# Editing a minibinder against a histidine-containing phosphotransfer protein

The target is a histidine-containing phosphotransfer protein from Rhodamnia argentea, and the sequence used here may be a single domain of it. The site is a largely helical surface that mixes hydrophobic and charged side chains.

Target sequence: MEKQFSFNLELPEIFDFHLDFLNFKNTENQVQLKYGPFLVNPQIIRQQRGLLQEYVQSLLGEGIINDQFASVQTLKSADEPDAIIKLITSYFVDVEAVLSELTRSIDSSEADFDQLAAQANTIKEKSLCIGAEHMKLACENLIRACEEKQGRKFSQALDWMKLEFAQTQDKLDAVVQMQMEKRILRLGSKGPK

The starting binder is a 63-residue minibinder with three helices: MSVLLALMARLLRRAMRTMSPRDRRRARRRYNAIRNYLEESGGEDEDEVIVYVVFFRRFLRRL

Modelled complex:
């Protein structure tokens, strides 16, 4: 009977959950203690901002992103300092969804290359909007493969796009992380008054 | 808030690719606990949500 076996399995999970949950419930207290000394030091805040700027410049030099990304990076509405975080994350979610659909289309017995090209163009347009240059080029390559109506070329182009997406994710995940850490530093600057 | 939860789900999925089955279970449980807490609290303070996302990523890197 699996009931006693499930009971034994549940005990370790409940114990881990309580330990993990207690650690996260103490996060607000830990934020003040952990970041307090650093958040009153303007030199550390300038260093964090400088590191983000240098990293973005390196991505521009690699060609992973283009100058449109700089425009996106300056989209700070007066009260939305995390716009770049949400824009990059939404881009990844949208691209992942379309890549999953494209992959499913290969596995089906019917290939509609006009539909596949339309899906690739959707990713291309989103890549243009955020300045993801390597992704844009990969989308153009995939669209050309669709226009040639050759399944083998489509599969090769899709594999290439998946590799470019993995690289773009790795690079831009670092931007998102740096932006979030920069925001945490600003939380401490608001202090007790 | 749903975008920041999607970010956490993405972080979990990418980290689990290189994890043992035991560490995957720990990571998934931590994710579910944070998600449930943030959904239950309404996640009205995005600064708090960002703190949980940062600490979740740090937790994943330690596994």

All structures and binding changes described here are computational predictions, and none has been measured. Each variant is built from the running best and compared with it, beginning with the starting binder.

## Variant 1: D47W

Binder D47, in helix 3, forms a salt bridge with target R183 and rests against target L187. With tryptophan there, predicted affinity decreases, and the edit is dropped. The complex cannot be modelled reliably, so the new contacts are unknown. A plausible cause is that a bulky, neutral ring cannot replace the charge pairing.

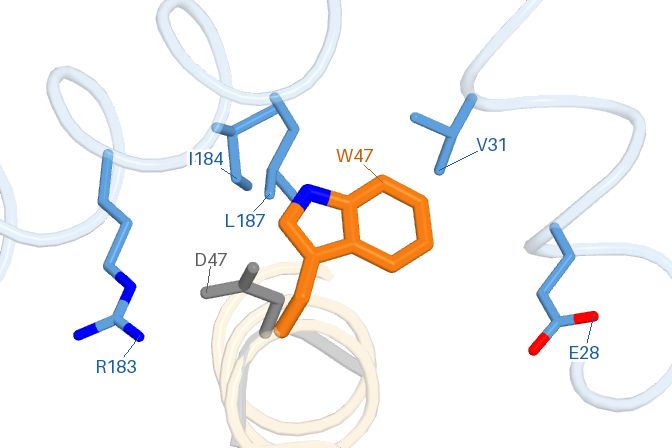
D47W laid onto the earlier design's pose near target R183 and L187, with the old side chain gray, the new one orange and target residues blue. The close-ups each come from a single predicted structure, whose polar contacts are dashed; some don't hold up in repeat predictions, and the text doesn't count them.

## Variant 2: D47E/E48M

This variant lengthens the acid facing target R183 and replaces binder E48, which has no consistent target contact. The modelled interaction gets weaker, and neither edit is kept. No dependable binding geometry emerges. Since glutamate preserves the charge, side-chain length may matter at position 47, although E48M could equally be responsible.

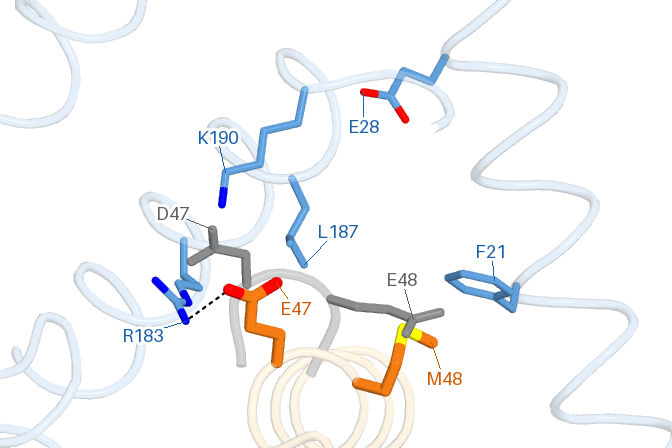
D47E/E48M, shown with target F21, E28, R183, L187 and K190.

## Variant 3: V3I

Binder V3, near the start of helix 1, lies against target K86 and T89. The isoleucine variant is expected to be a much stronger binder and becomes the running best.

I3 keeps those contacts and also reaches target S90. The binder repositions, and in helix 2 its R30 hydrogen-bonds to the backbone of target E13 while its I34 meets target I14. The extra carbon probably fills the space better, though the repositioning may also contribute.

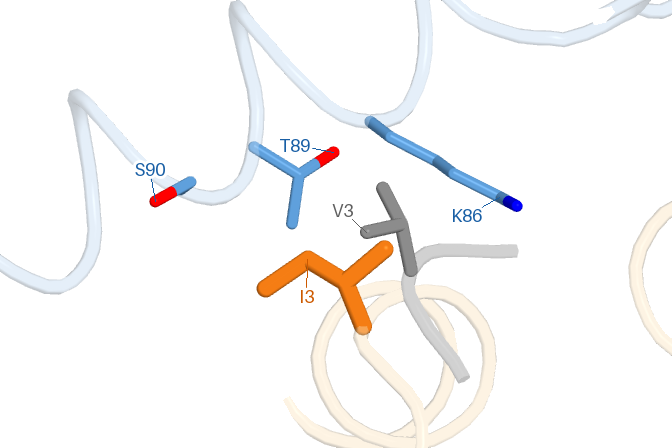
V3I beside target K86, T89 and S90.

## Variant 4: R10D/I34V

Binder R10, in helix 1, lies against target F92, forms salt bridges with E96 and D173, and hydrogen-bonds to Q169. Binder I34 touches target I14 and F17. Predicted affinity decreases sharply, so both edits are discarded.

The binder's placement is too uncertain to read contacts from. An aspartate facing two target acids would probably be repelled, but the effect of I34V cannot be separated out.

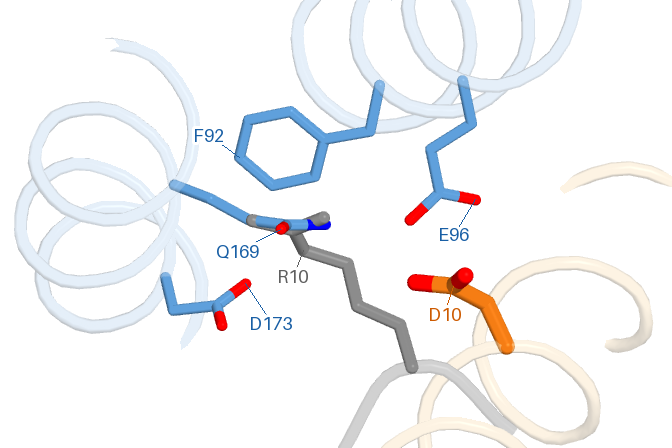
R10D with target F92, E96, Q169 and D173.

## Variant 5: V54F/R58Q

In helix 3, binder V54 contacts target M180 and I184, while binder R58 touches target Y35 and pairs with E181. The modelled interaction gets stronger, making this the running best.

F54 sits against target E181 and I184, and Q58 hydrogen-bonds to target Q177. The binder resettles, and its R29 and R30 give up the salt bridge and hydrogen bond to target E13. More buried surface and a new hydrogen bond may outweigh the lost pairings, but neither edit can be credited alone.

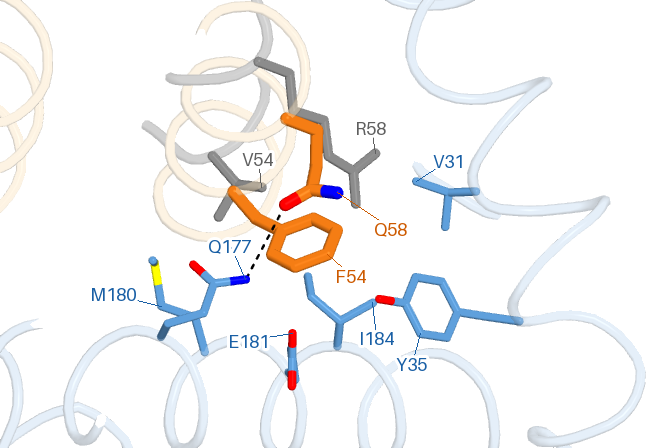
V54F/R58Q among target Y35, Q177, M180, E181 and I184.

## Variant 6: R10L/F54H

These edits replace the binder arginine that links target F92, E96, Q169 and D173, and the phenylalanine beside target E181 and I184. Predicted affinity is about unchanged, and the running best stays.

L10 touches target F92 and E96 without salt bridges, and H54 retains I184. As the binder adjusts, its R57 gains a salt bridge with target D173. That pairing and leucine's nonpolar contact may compensate for what arginine provided.

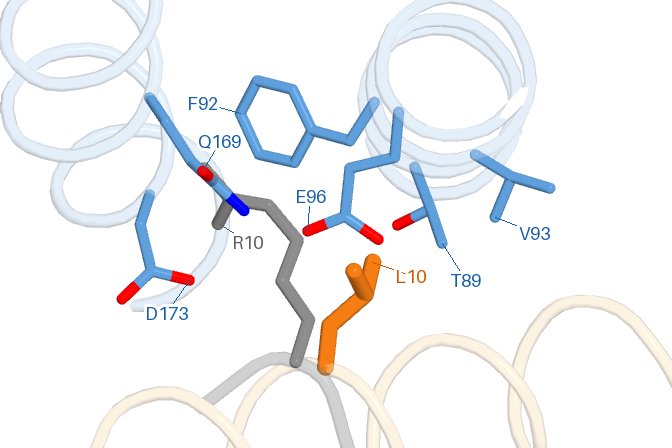
R10L near target F92, E96, Q169 and D173.

## Variant 7: R30A/I50L

Binder R30 now has no consistent target contact, and binder I50, in helix 3, lies against target M180 and R183. The modelled interaction holds about level, so the edits are not adopted. Despite some movement of the binder, L50 touches the same residues and A30 remains uninvolved. Position 50 appears to accept either hydrophobic isomer.

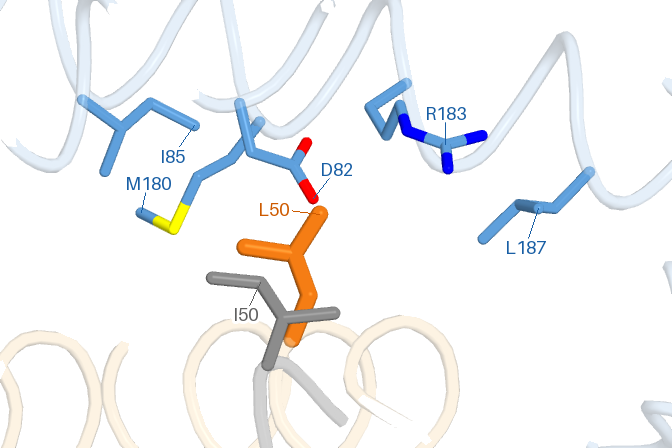
I50L with target I85, M180, R183 and L187.

## Variant 8: R10S

Here binder R10, with its contacts to target F92, E96, Q169 and D173, is changed alone. The variant is expected to be a far weaker binder and is set aside.

S10 only grazes target E96 and Q169. The binder moves, and its R14 loses its bonds to target Q169 and D170. Serine probably fails to replace either the salt bridges or the nonpolar contact with F92, which leucine did preserve.

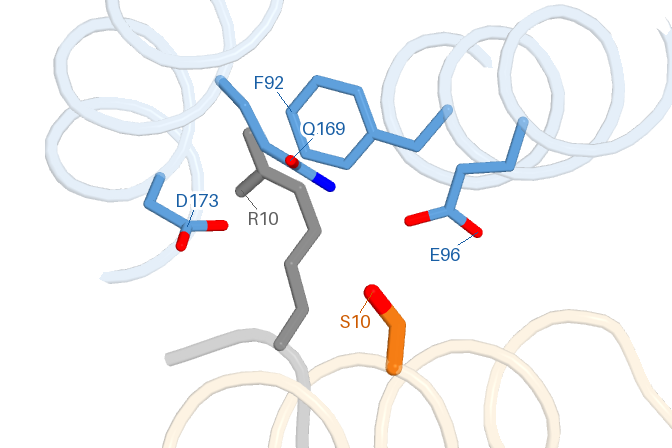
R10S, shown with target F92, E96, Q169 and D173.

## Variant 9: L4F

Binder L4, in helix 1, leans on target K86. Phenylalanine leaves predicted affinity much as it was, and leucine stays. F4 adds contact with target D82, and a change in placement restores the hydrogen bond from binder R30 to target E13. These charged neighbors may offer little reward for a larger hydrophobic ring.

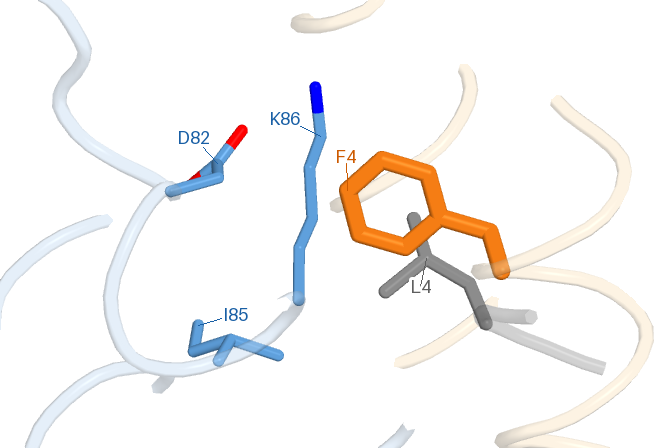
L4F beside target D82, I85 and K86.

## Variant 10: I50K/R62Y

Binder I50 contacts target M180 and R183, whereas binder R62, at the end of helix 3, has no regular partner. The modelled interaction gets much weaker, and both edits are dropped.

No reliable complex is predicted. Lysine would put a positive charge beside target R183, where uncharged isoleucine and leucine both fit. That is the likelier cause, though R62Y is not tested separately.

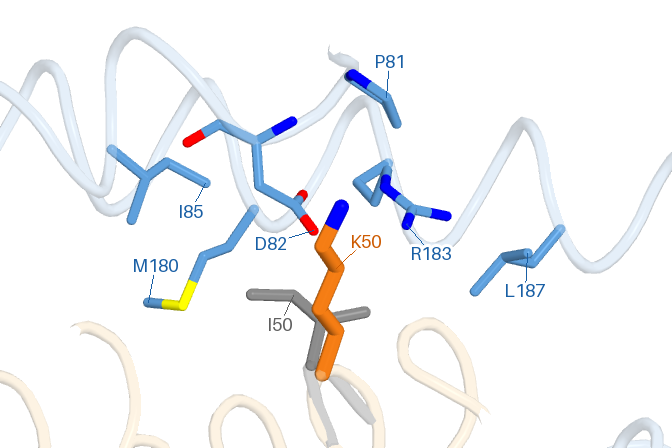
I50K laid onto the earlier design's pose near target M180, R183 and L187.

## Variant 11: Y52R

Binder Y52, in helix 3, rests against F24 in a target strand. Arginine brings no clear change in predicted affinity and is not kept. R52 maintains that contact and hydrogen-bonds to the F24 backbone. The repositioning also brings binder D47 close to target E28, and these like charges may offset any gain.

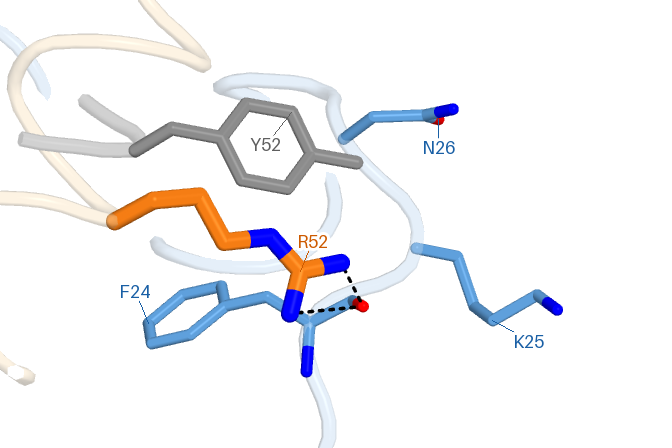
Y52R with target F24, K25 and N26.

## Variant 12: R10Y/R30A

Tyrosine replaces the binder arginine engaging target F92, E96, Q169 and D173, and alanine replaces the unengaged binder R30. Predicted affinity decreases, leaving the running best in place.

Y10 touches target F92 and E96 and hydrogen-bonds to Q169, while A30 brushes target L11. The binder moves, separating its L7 from target V176. The rigid ring may fit less well than leucine while also lacking arginine's charge, though R30A could contribute.

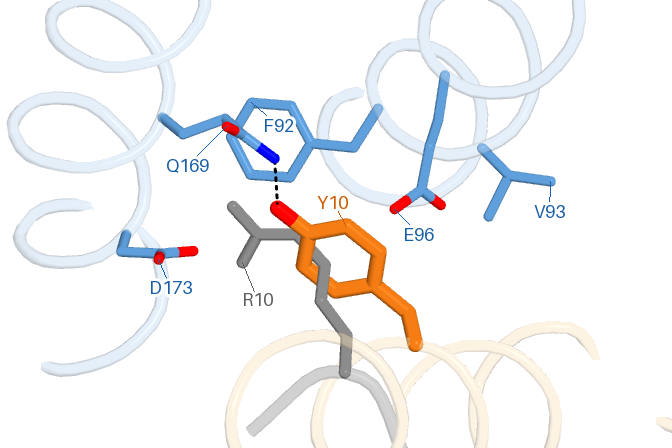
R10Y among target F92, V93, E96, Q169 and D173.

## Variant 13: I3W/D47M

Binder I3 contacts target K86, T89 and S90, and binder D47 pairs with target R183 beside L187. This variant is expected to be a much weaker binder, and it is not carried forward. Its placement cannot be predicted with confidence. Tryptophan may be too large for position 3, and methionine cannot form the salt bridge, so either edit or both could be responsible.

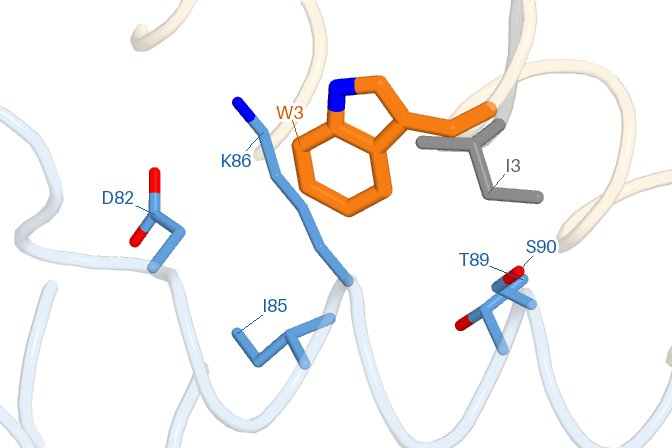
I3W near target K86, T89 and S90.

## Variant 14: A6Q/F55A

Binder A6, in helix 1, makes only glancing contact with target T89 and V93. Binder F55, in helix 3, lies against target F24. Predicted affinity increases, and the variant takes over as the running best.

Q6 rests against target V93, and A55 still touches F24. The binder settles differently, bringing its V51 to target Y35, its Y52 to V31 and its F54 to F15. Removing the ring may let helix 3 nestle against the strands, but the glutamine could also account for the gain.

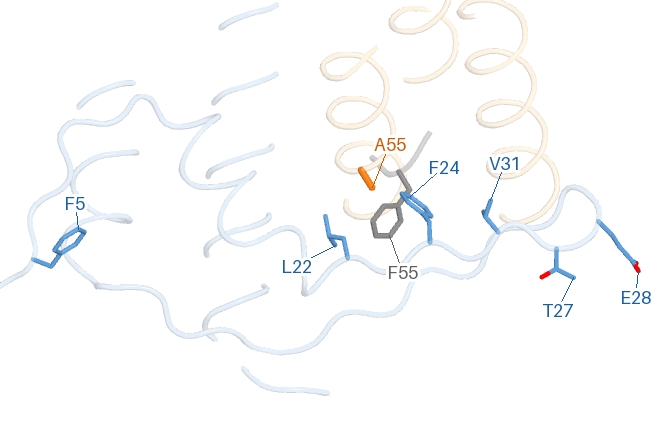
F55A with target L22, F24 and V31.

## Variant 15: R30A/V51I

Binder R30 now skims target F24, and binder V51, in helix 3, contacts target L33 and Y35. The modelled interaction gets weaker, so neither edit is retained.

A30 grazes target I14, and I51 instead meets target F21, I184 and L187. In this altered arrangement, binder Y52 loses contact with target F24 and V31. The larger side chain may disturb the fit against the strands, although R30A is not ruled out.

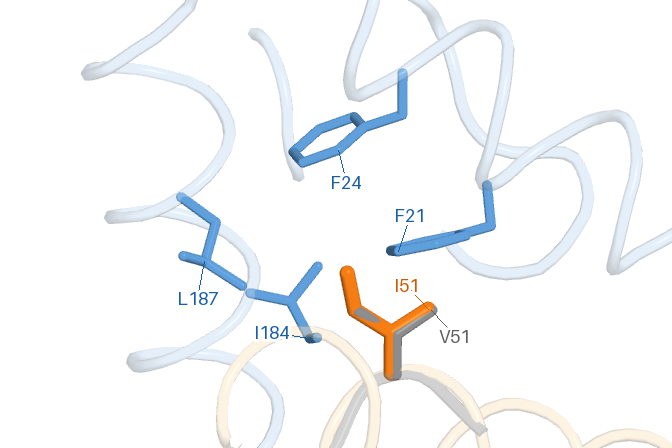
V51I, with the old binder laid onto the new pose, near target F21, F24, I184 and L187.

## Variant 16: V49I/Y52H

Binder V49, in helix 3, has no consistent target contact. Binder Y52 touches target F24, V31 and L33 and hydrogen-bonds to the L33 backbone. Predicted affinity stays about the same, and the running best is unchanged.

I49 remains uninvolved, and H52 keeps only the nonpolar contact with target L33. Binder E46 is no longer near the like charge of target E80, but the contacts do not clearly explain why the losses cost so little.

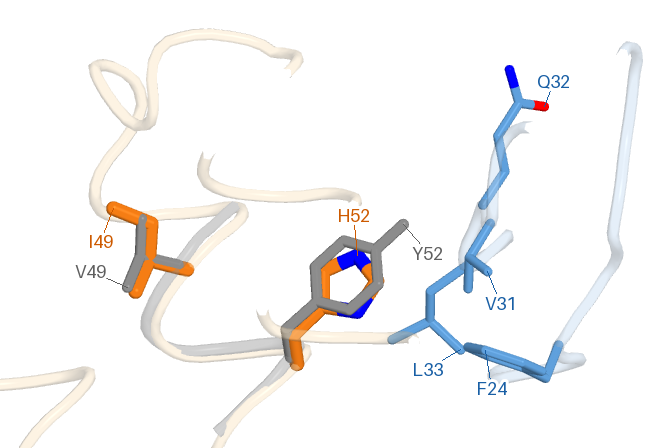
V49I/Y52H with target F24, V31, Q32 and L33.

## The overall best design

Variant 14 is the overall best, carrying V3I/A6Q/V54F/F55A/R58Q. It is expected to be a much stronger binder than the starting design, and its interface is predicted with confidence.

Final sequence: MSILLQLMARLLRRAMRTMSPRDRRRARRRYNAIRNYLEESGGEDEDEVIVYVFAFRQFLRRL

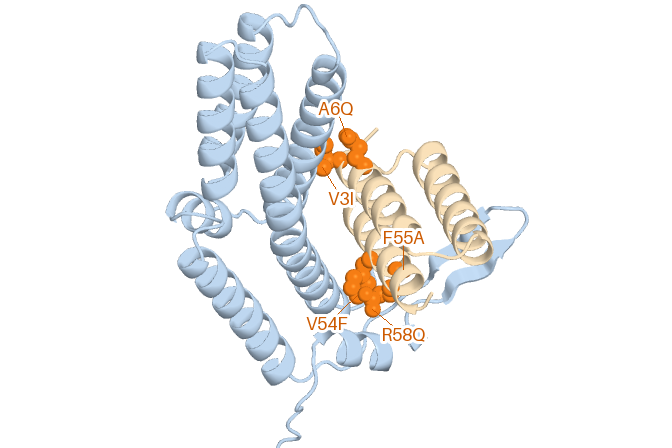
The whole final complex, with the target pale blue, the binder pale orange and side chains that differ from the start as orange spheres.

## What this target wants from a binder

On binder helix 1, the predictions favor isoleucine over valine at position 3, against target K86, T89 and S90. At position 10 they favor arginine, which reaches target F92 and joins binder R13 and R14 in engaging the acidic patch of target E96, D170 and D173. Leucine there is tolerated alongside F54H.

On helix 3, they favor aspartate at position 47, opposite target R183, and isoleucine or leucine at position 50, beside target M180. Valine appears to suit position 51, next to target L33 and Y35, while position 52 accepts tyrosine, arginine or histidine. Binder F54 with Q58, facing target I184 and Q177, is favored as a pair, as is Q6 with A55, facing target V93 and F24.

The clearest things to avoid, each predicted to weaken binding on its own, are serine at position 10 and tryptophan at position 47. Paired edits also caution against other replacements for D47, aspartate or tyrosine at position 10, lysine at position 50, tryptophan at position 3 and isoleucine at position 51.